The target is component K of a prophage tail fiber from a gammaproteobacterium, and the sequence studied may be only one domain of it. Tail proteins of this kind help phages engage and enter bacteria. The binder is an antibody Fv, a heavy and a light variable domain, and residues are numbered sequentially along each chain.

Target sequence: MTETESAILAHARRCAPAESCGFVVRTPEGESYFPCVNISGEPEDYFRMAPEDWLQAEMQGEIVALVHSHPSGLPWLSEADRRLQVQSDLPWWLVCRGAIHKFRCVPHLTGRRFEHGVTDCYALFRTLIICGD

Starting heavy and light chains: VH: DVQLQESGPSLVKPSQTLSLTCSVTGDSVTKNAWSWIRKFPGNRLEYMGFVSYKGHTFYNPSLKSRISITRDTSKNQYYLDLNSVTTEDTATYYCANGWKYYWGQGTLVTVSA VL: DIVLTQSPATLSVTPGNSVSLSCRASQSVYKFLHWYQQKSHESPRLLIKYATKLQSGIPSRFSGSGSGTDFTLSINSVETEDFGMYFCQQVFRLPYTFGGGTKLEIK

Modelled complex:
């Protein structure tokens, strides 16, 4: 387990039952985790980051991933998470039940024209397979 | 190695705009974060703001209405503009990068009538 | 703004002795604290990053400890070139802030 991954998991434990959030950044000396404050009004179910958190991450290094936790135990990104992920153009890492799940940004799925509910199920399924390893 | 060099006037009159240039060698302004920091008489340091590798800026709220930080990627330089200066802006001004922690030598700017 | 309080303001020491400099934050900055040295007529030089990590090229007599709100810079067997100003800086929350400094001087 890397120092970065240990920091991510420790932050998620400290924040529980609230969702943790933060960034993984790459510096000339390697990856580091930078914890952020969840400013959501409902922090047990949602996370929200201040605009300054993005600026702080860019000051620290090249942003590699956005990180948040699901204390509820759900091991995948919500639809709202996926929409924000597309806007961020970043991988998102999710802490769930003491494990880190890594989801690549897959903009194709958010841009698909919806014609039937079966298509939505397959699109979500493809996203989970691609991002979940 | 990264080197940073401040340049600009050493004397500025009150109400004018203080404009400084930081020339960067050994790194690209598109691959780091670039700060301005000043040291007042009496050794108090103030973080003024930065421009990120994506060109996004942060300005200290104490200066937000007066400060601008920009960059020119073709010249590998970034800039400080501080508007409407007073004698209280007299300080040594440093440019610095955020990812490798290098600072320039600093340039003393005196604001005096 | 997060306030960093450095103590003592001045520390007189005979070369060869060891010293500790304190930096206390008004709220937790986790490990996001740096230590700088600034000698007369020089720019600041990074000594310690992220509370405990010695910067490349800095002598091993320098070390950092602490997390959260209480941080210490230690200099083991002070040398004559170590005299000058020492500042802590938090990089946890914008605007980043500096401590007021500790002057290390010869006794």
């Amino acid at each position: 387990m890397t120092e970065t991954e240990s920091a991510i998991l420790a932050h998620a434990r400290r924040c529980a039952p609230a969702e943790s959030c933060g960034f993984v950044v790459r510096t000339p000396e390697g990856e580091s985790y930078f914890p952020c404050v969840n400013i959501s009004g409902e922090p047990e179910d949602y996370f929200r980051m201040a605009p300054e958190d993005w600026l702080q991450a860019e000051m620290q290094g090249e942003i590699v991933a956005l990180v948040h936790s699901h204390p509820s135990g759900l091991p995948w990104l919500s639809e709202a998470d996926r929409r924000l992920q597309v806007q961020s153009d970043l991988p998102w890492w999710l802490v769930c039940r003491g494990a880190i799940h890594k989801f690549r940004c897959v903009p194709h799925l958010t841009g698909r024209r919806f014609e039937h509910g079966v298509t939505d199920c397959y699109a979500l399924f493809r996203t989970l397979i691609i991002c979940g390893d | 190695d990264v080197q940073l060099q401040e340049s600009g006037p050493s004397l500025v009159k009150p109400s004018q705009t203080l404009s400084l240039t930081c020339s960067v060698t050994g790194d690209s302004v598109t691959k780091n974060a670039w700060s301005w920091i000043r040291k007042f008489p009496g050794n108090r340091l103030e973080y003024m703001g930065f421009v990120s590798y994506k060109g996004h800026t942060f300005y200290n709220p104490s200066l937000k209405s007066r400060i601008s930080i920009t960059r020119d990627t073709s010249k590998n330089q970034y800039y400080l503009d501080l508007n409407s200066v007073t004698t209280e802006d007299t300080a040594t001004y440093y440019c610095a990068n955020g990812w490798k922690y290098y600072w320039g030598q600093g340039t003393l700017v005196t604001v005096s009538a | 703004d997060i306030v960093l309080t450095q103590s003592p303001a001045t520390l007189s020491v005979t070369p060869g002795n060891s010293v500790s400099l304190s930096c206390r934050a008004s709220q937790s900055v986790y490990k996001f604290l740096h230590w700088y040295q600034q000698k007369s007529h020089e720019s600041p030089r990074l000594l310690i990053k992220y509370a405990t990590k010695l910067q490349s090229g800095i002598p091993s007599r320098f070390s950092g400890s602490g997390s959260g709100t209480d941080f210490t810079l230690s200099i083991n067997s002070v040398e004559t070139e170590d005299f000058g100003m020492y500042f802590c800086q938090q990089v946890f929350r914008l605007p980043y802030t500096f401590g007021g400094g500790t002057k290390l001087e010869i006794k």

The site combines helical residues (Glu3, His11, Arg14, and a stretch from Glu52 to Gln60) with strand residues (Ser32 to Pro35, Glu62, Ile63) and the loops beside them. Two features matter for chemistry. There is a greasy surface, made of Leu55, Met59, Phe34 and Pro35, and there is a strong acidic character, from Glu29, Glu52, Asp53, Glu58 and Glu62. In the starting pose the heavy chain covers Leu55, Glu58 and Met59, while the light chain reaches Phe34, Pro35, Glu29 and Gln60.

Every verdict on binding here, like every structure, is computed rather than measured. Each step is judged against the best design so far, the baseline.

## Step 1: heavy W99S

The substitution W99S, in the third heavy-chain loop, sends computed binding sharply down, and the baseline stays as it is. Trp99 lies against the target's Pro28, Gln60, Gly61 and Glu62, and its side chain hydrogen-bonds to the backbone of Glu58 and Met59. Ser99 makes no steady contact with the target. Heavy Tyr53 picks up Gly61, which is small compensation. The likely reason is size: serine is too small to replace the broad aromatic surface of tryptophan.

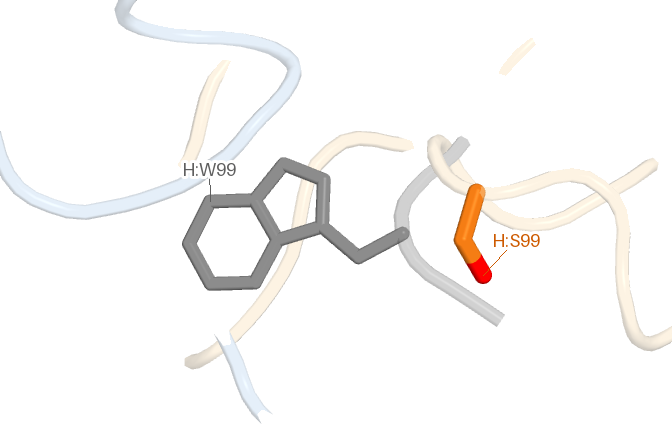
Close-up of heavy W99S, with the old binder laid onto the new pose, the old side chain in gray and the new one in orange; target residues would be blue, but none is close enough to be drawn. Dashes in these pictures mark polar contacts in a single prediction; a bond that most other predictions lack is treated as absent in the text.

## Step 2: heavy Y53F

Next comes Y53F, in the second heavy-chain loop; predicted binding is weaker, and the substitution is dropped. Tyr53 packs against the target's Glu58 and Glu62, and its side chain hydrogen-bonds to the backbone of Ile63. Phe53 keeps only the packing on Glu58. The two residues differ by a single hydroxyl, so a plausible inference is that a wholly apolar ring is poorly suited to such acidic surroundings.

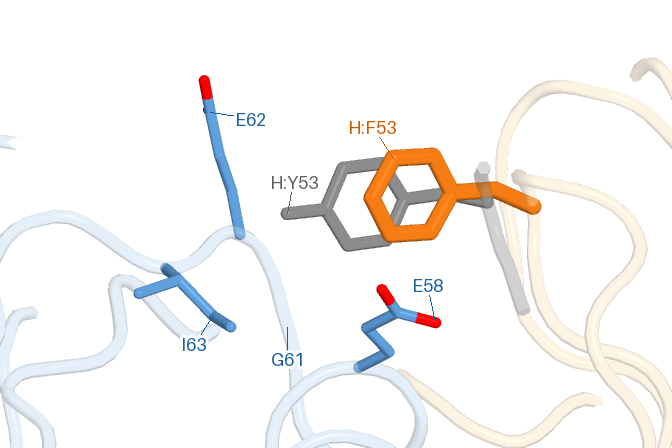
Close-up of heavy Y53F, with target residues Glu58, Gly61, Glu62 and Ile63.

## Step 3: heavy K100R / light F92Y

This step joins K100R in the third heavy-chain loop to F92Y in the third light-chain loop. The predicted effect is positive, and the pair becomes the new baseline. At heavy 100, lysine and arginine alike only graze the target's Pro28. Light 92 changes more: Phe92 has slight contact with Pro35 and Gln56, whereas Tyr92 packs on Phe34 and Pro35 and its side chain hydrogen-bonds to the backbone of Pro35.

Elsewhere, light Arg93 forms a salt bridge with the target's Asp53 and light Phe32 reaches Gln60, while heavy Phe58 loses Leu55 and light Tyr96 loses its hydrogen bond to Gln60. The contacts point to Tyr92, whose ring suits a greasy patch and whose hydroxyl adds a polar link, but the two substitutions are not separated.

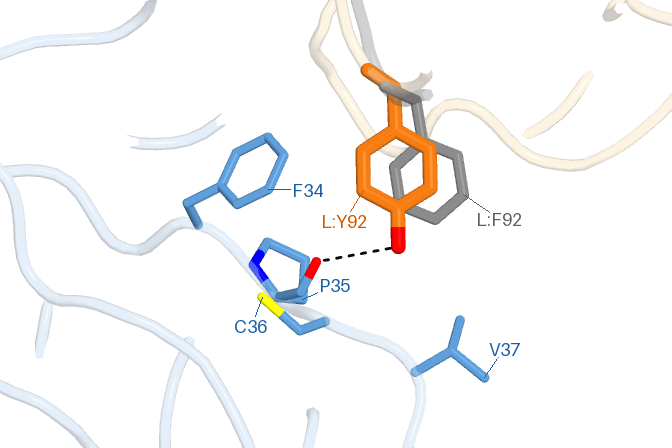
Close-up of light F92Y, with target residues Phe34, Pro35, Cys36 and Val37.

## Step 4: light Y30F / light Y96K

Two light-chain substitutions, Y30F in the first loop and Y96K in the third, are made together, and computed binding goes down. The baseline is kept. Phe30 touches the target's His11 and Arg14 as well as the Pro35 that Tyr30 already covers. Lys96 still packs on Met59, as Tyr96 does. Around them, light Lys53 gains a salt bridge with Glu3, and light Phe32 loses Gln60.

The contact list looks no poorer, so it does not explain the drop. One possibility is that a charged lysine is a worse neighbor for the greasy Met59 than an aromatic ring.

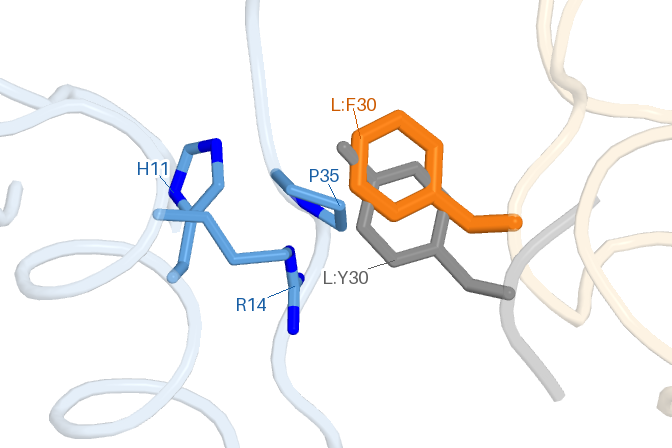
Close-up of light Y30F, with target residues His11, Arg14 and Pro35.

## Step 5: light Y30F

Here Y30F is tried alone, and predicted binding is essentially unchanged, so the baseline stands. Tyr30 and Phe30 both pack on the target's Pro35. The hydroxyl makes no contact of note, which would explain why losing it costs nothing. Set beside step 4, this result shifts suspicion for the earlier drop toward Y96K, although an effect that needs both substitutions cannot be excluded.

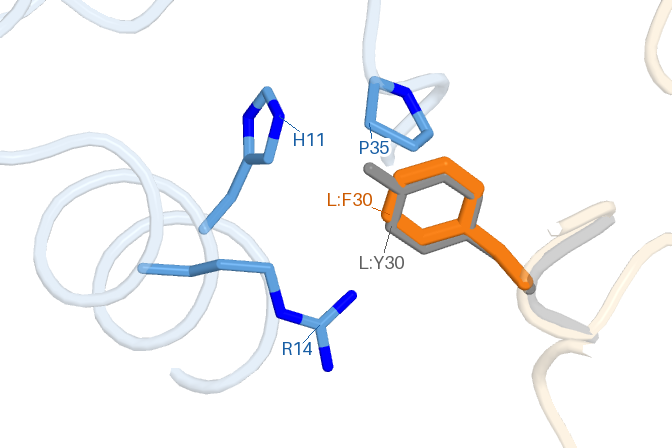
Close-up of light Y30F, made alone, with target residues His11, Arg14 and Pro35.

## Step 6: heavy K54Q

K54Q, in the second heavy-chain loop, leaves computed binding about where it was, and it is not carried forward. Lys54 has only slight contact with the target's Glu58. Gln54 packs on that residue and hydrogen-bonds to it, yet the prediction shows no benefit. Perhaps the new hydrogen bond merely makes up for the lost positive charge near an acid.

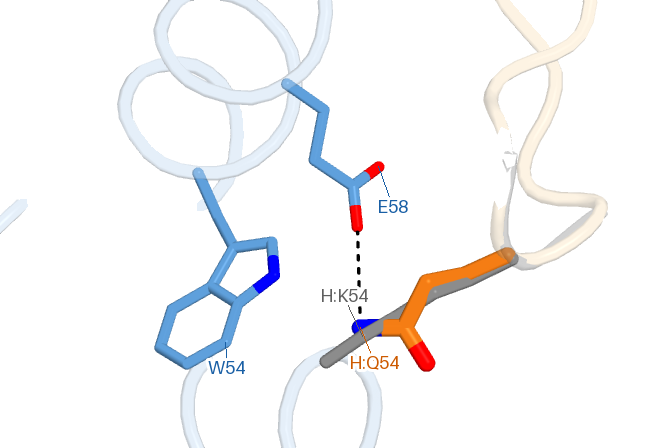
Close-up of heavy K54Q, with target residues Trp54 and Glu58.

## Step 7: heavy K54Y / light F32L

With K54Y on the heavy chain and F32L in the first light-chain loop, predicted binding is much weaker, and the baseline is retained. Tyr54 gains packing on the target's Glu58 and a side-chain hydrogen bond to the backbone of Ile63. Leu32, however, holds nothing steadily, where Phe32 covers Phe34, Pro35 and Gln60.

The whole pose also shifts: heavy Tyr53 gives up its bond to Ile63, and heavy His56 leaves Leu55. Losing the flat aromatic ring at light 32 is a reasonable suspect, but the pairing and the shift prevent a firm assignment.

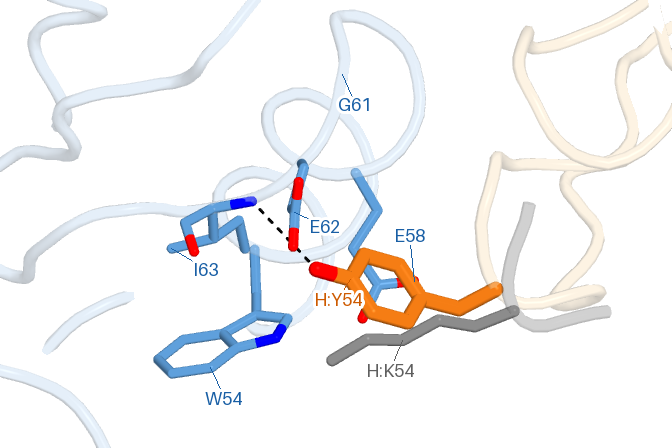
Close-up of heavy K54Y, with target residues Trp54, Glu58, Gly61, Glu62 and Ile63.

## Step 8: heavy G98M / light Y92E

G98M, in the third heavy-chain loop, is combined with Y92E in the third light-chain loop, and the predicted effect is strongly negative. Neither is kept. Met98 adds packing on the target's Met59. Glu92 loses Phe34, Pro35 and the side-chain bond to the backbone of Pro35, leaving a hydrogen bond from its own backbone to Gln56. Light Tyr30 and Phe32 also come away from Pro35, and heavy His56 from Leu55.

A negatively charged side chain is a poor substitute for an aromatic one on a greasy patch, which probably contributes, though G98M may share the blame.

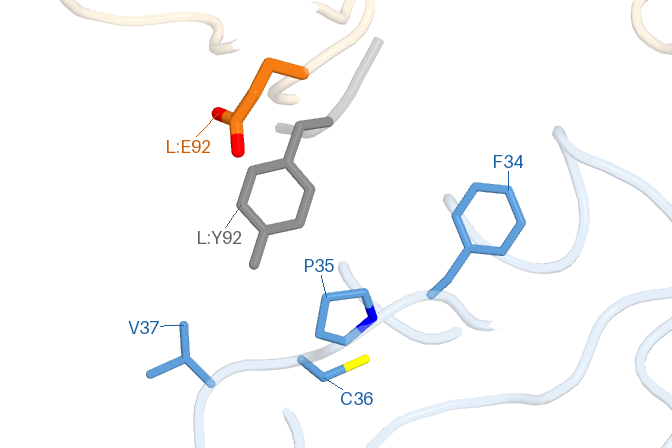
Close-up of light Y92E, with target residues Phe34, Pro35, Cys36 and Val37.

## Step 9: heavy G98L / light K49N

G98L on the heavy chain and K49N in the light-chain framework together bring computed binding down, so the baseline remains. Leu98 packs on the target's Met59, which Gly98 only grazes. Lys49 forms a salt bridge with Glu29; Asn49 replaces it with a hydrogen bond. Giving up a positive charge opposite an acid is a likely cost, but the share owed to each substitution is unknown.

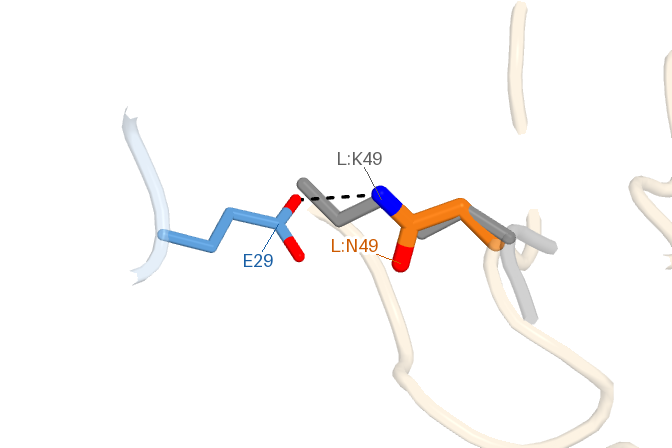
Close-up of light K49N, with target residue Glu29.

## Step 10: heavy Y53S / light Y50F

Y53S returns to heavy 53, now with Y50F in the second light-chain loop, and the prediction barely moves. The baseline is unchanged. Ser53 drops every contact Tyr53 has with the target's Glu58, Glu62 and Ile63. Phe50, like Tyr50 in the baseline, is only marginally in touch with the target. Light Lys53 gains a salt bridge with Glu3, while light Leu94 loses Leu55.

So much lost contact with so little effect is not explained by the contacts. It does suggest that the packing of Tyr53 matters less than it appears, unless Y50F hides a cost.

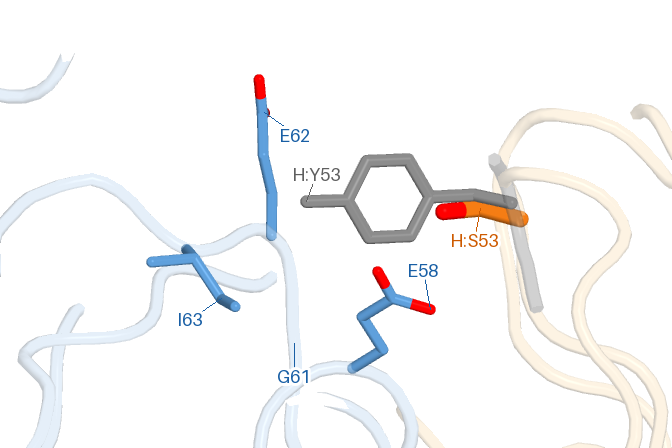
Close-up of heavy Y53S, with target residues Glu58, Gly61, Glu62 and Ile63.

## Step 11: heavy T57D / light R93Q

In this step T57D, in the second heavy-chain loop, accompanies R93Q in the third light-chain loop; predicted binding is weaker, and both are set aside. Residue 57 lies at the edge of the target's Leu55 before and after. Arg93 has a salt bridge with Asp53, while Gln93 has only a backbone hydrogen bond to Gln56. Light Lys53 gains a salt bridge with Glu3, which does not rescue the design.

Both substitutions make the binder more negative against an acidic surface, a plausible common cause that leaves their separate effects open.

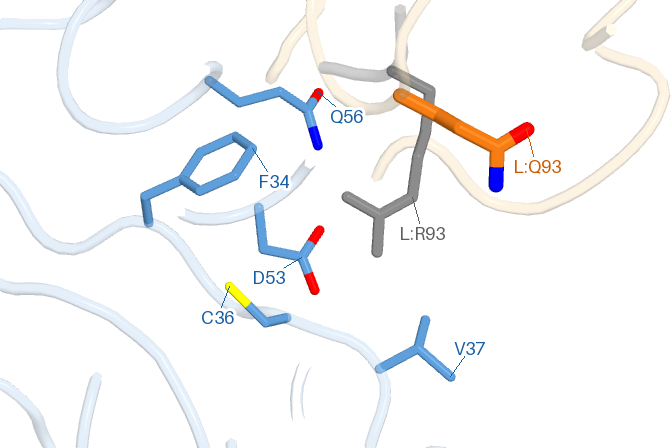
Close-up of light R93Q, with target residues Phe34, Cys36, Val37, Asp53 and Gln56.

## Step 12: heavy S52R / light L94M

S52R in the second heavy-chain loop and L94M in the third light-chain loop give no real change in computed binding, and the baseline holds. Ser52 packs on the target's Glu58 and hydrogen-bonds to it; Arg52 makes a salt bridge there instead. Met94 keeps the backbone hydrogen bond to Gln56 but loses Leu55. Heavy Tyr53 meanwhile loses Glu58, Glu62 and Ile63. The added charge pairing may simply be offset by these losses.

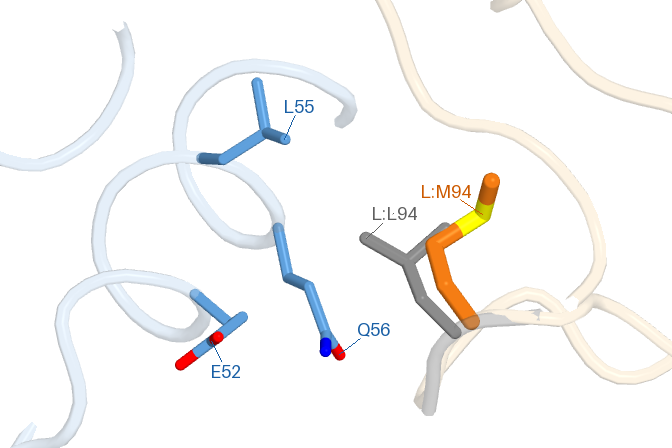
Close-up of light L94M, with target residues Glu52, Leu55 and Gln56.

## Step 13: light V91T

V91T, a lone substitution in the third light-chain loop, makes predicted binding stronger and becomes the new baseline. Its direct contact does not change: Val91 and Thr91 both hydrogen-bond through their backbone to the target's Gln60. The differences lie elsewhere. Heavy Lys54 now packs on Glu58 and light Lys31 hydrogen-bonds to Ser32, while light Leu94 loses Leu55. The gain belongs to V91T, but these modest rearrangements do not clearly explain it.

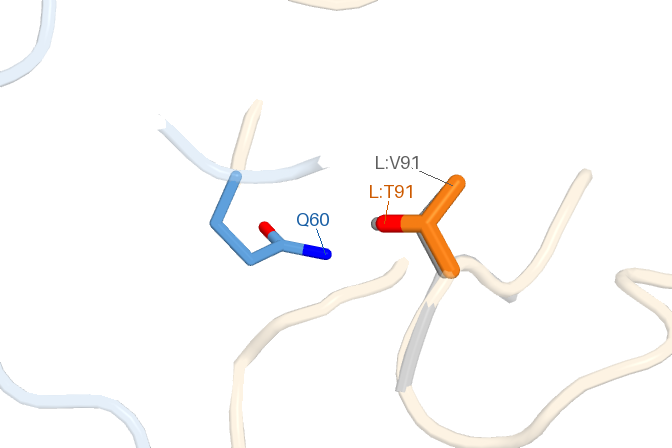
Close-up of light V91T, with target residue Gln60.

## Step 14: heavy K54R / light Y30F

K54R on the heavy chain, paired with Y30F on the light, has a neutral predicted effect, and the baseline is kept. Arg54 packs on the target's Glu58 just as Lys54 does, and the positive charge is preserved. Phe30 stays on Pro35 and adds His11. Like replacing like is probably the reason for so little change.

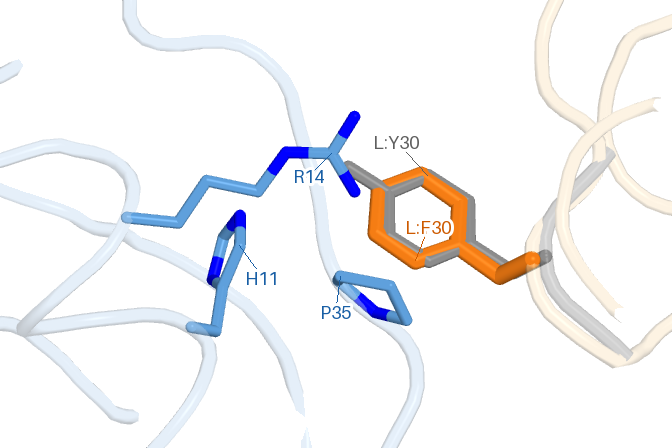
Close-up of light Y30F, made alongside heavy K54R, with target residues His11, Arg14 and Pro35.

## Step 15: heavy H56R

For H56R, in the second heavy-chain loop, computed binding is again level with the baseline, which is not replaced. His56 packs on the target's Leu55 and hydrogen-bonds to Glu58. Arg56 keeps the packing and turns the hydrogen bond into a salt bridge. Since histidine already serves both neighbors, the stronger charge may have little to add.

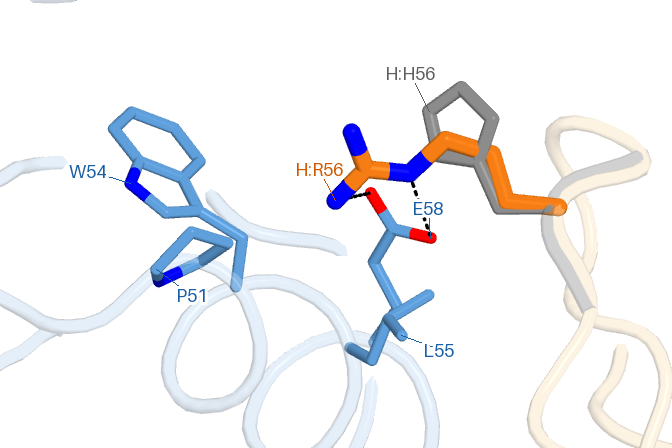
Close-up of heavy H56R, with target residues Pro51, Trp54, Leu55 and Glu58.

## The final design

The best design carries heavy K100R with light F92Y and V91T, and its predicted binding is much stronger than that of the start.

Final heavy and light chains: VH: DVQLQESGPSLVKPSQTLSLTCSVTGDSVTKNAWSWIRKFPGNRLEYMGFVSYKGHTFYNPSLKSRISITRDTSKNQYYLDLNSVTTEDTATYYCANGWRYYWGQGTLVTVSA VL: DIVLTQSPATLSVTPGNSVSLSCRASQSVYKFLHWYQQKSHESPRLLIKYATKLQSGIPSRFSGSGSGTDFTLSINSVETEDFGMYFCQQTYRLPYTFGGGTKLEIK

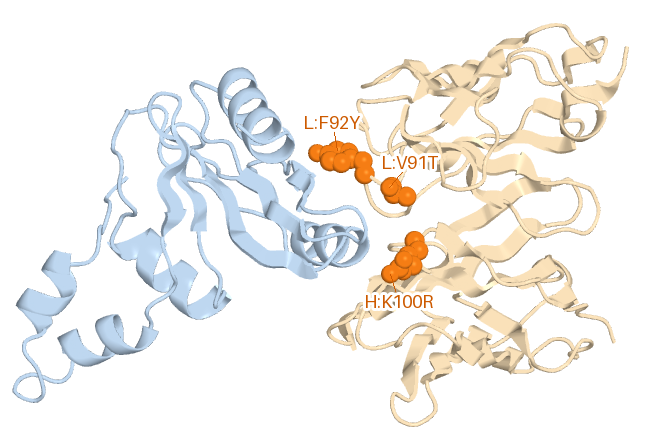
The whole final complex, with the target in pale blue, the binder in pale orange, and the side chains that differ from the start as orange spheres.

## What this target wants from a binder

The predictions favor a large aromatic anchor at heavy 99, where tryptophan spans Pro28 and the Gln60 to Glu62 stretch; serine there is very costly. On the light chain they favor aromatic residues facing Phe34 and Pro35: tyrosine at 92, and probably phenylalanine at 32, though the evidence for both comes from paired substitutions. Light 30 needs its ring but not its hydroxyl. At light 96, tyrosine looks preferable to lysine beside Met59. Threonine at light 91 is favored on its own evidence, for reasons the contacts leave open.

Around the acids, positive charge is the safer choice. Lysine at light 49 faces Glu29 and arginine at light 93 faces Asp53, and losing either coincides with a decline, each time alongside another substitution. More charge is not automatically better, since arginine at heavy 56, or at heavy 52 with its partner, brings no gain. Heavy 54 accepts lysine, glutamine or arginine.

Heavy 53 remains puzzling: phenylalanine is worse than tyrosine, yet serine, tested with a partner, is neutral. The predictions advise against acidic side chains facing this surface, and give no support for filling heavy Gly98 with a bulky hydrophobe, since both attempts decline even with added contact to Met59, though each has a partner that could be responsible.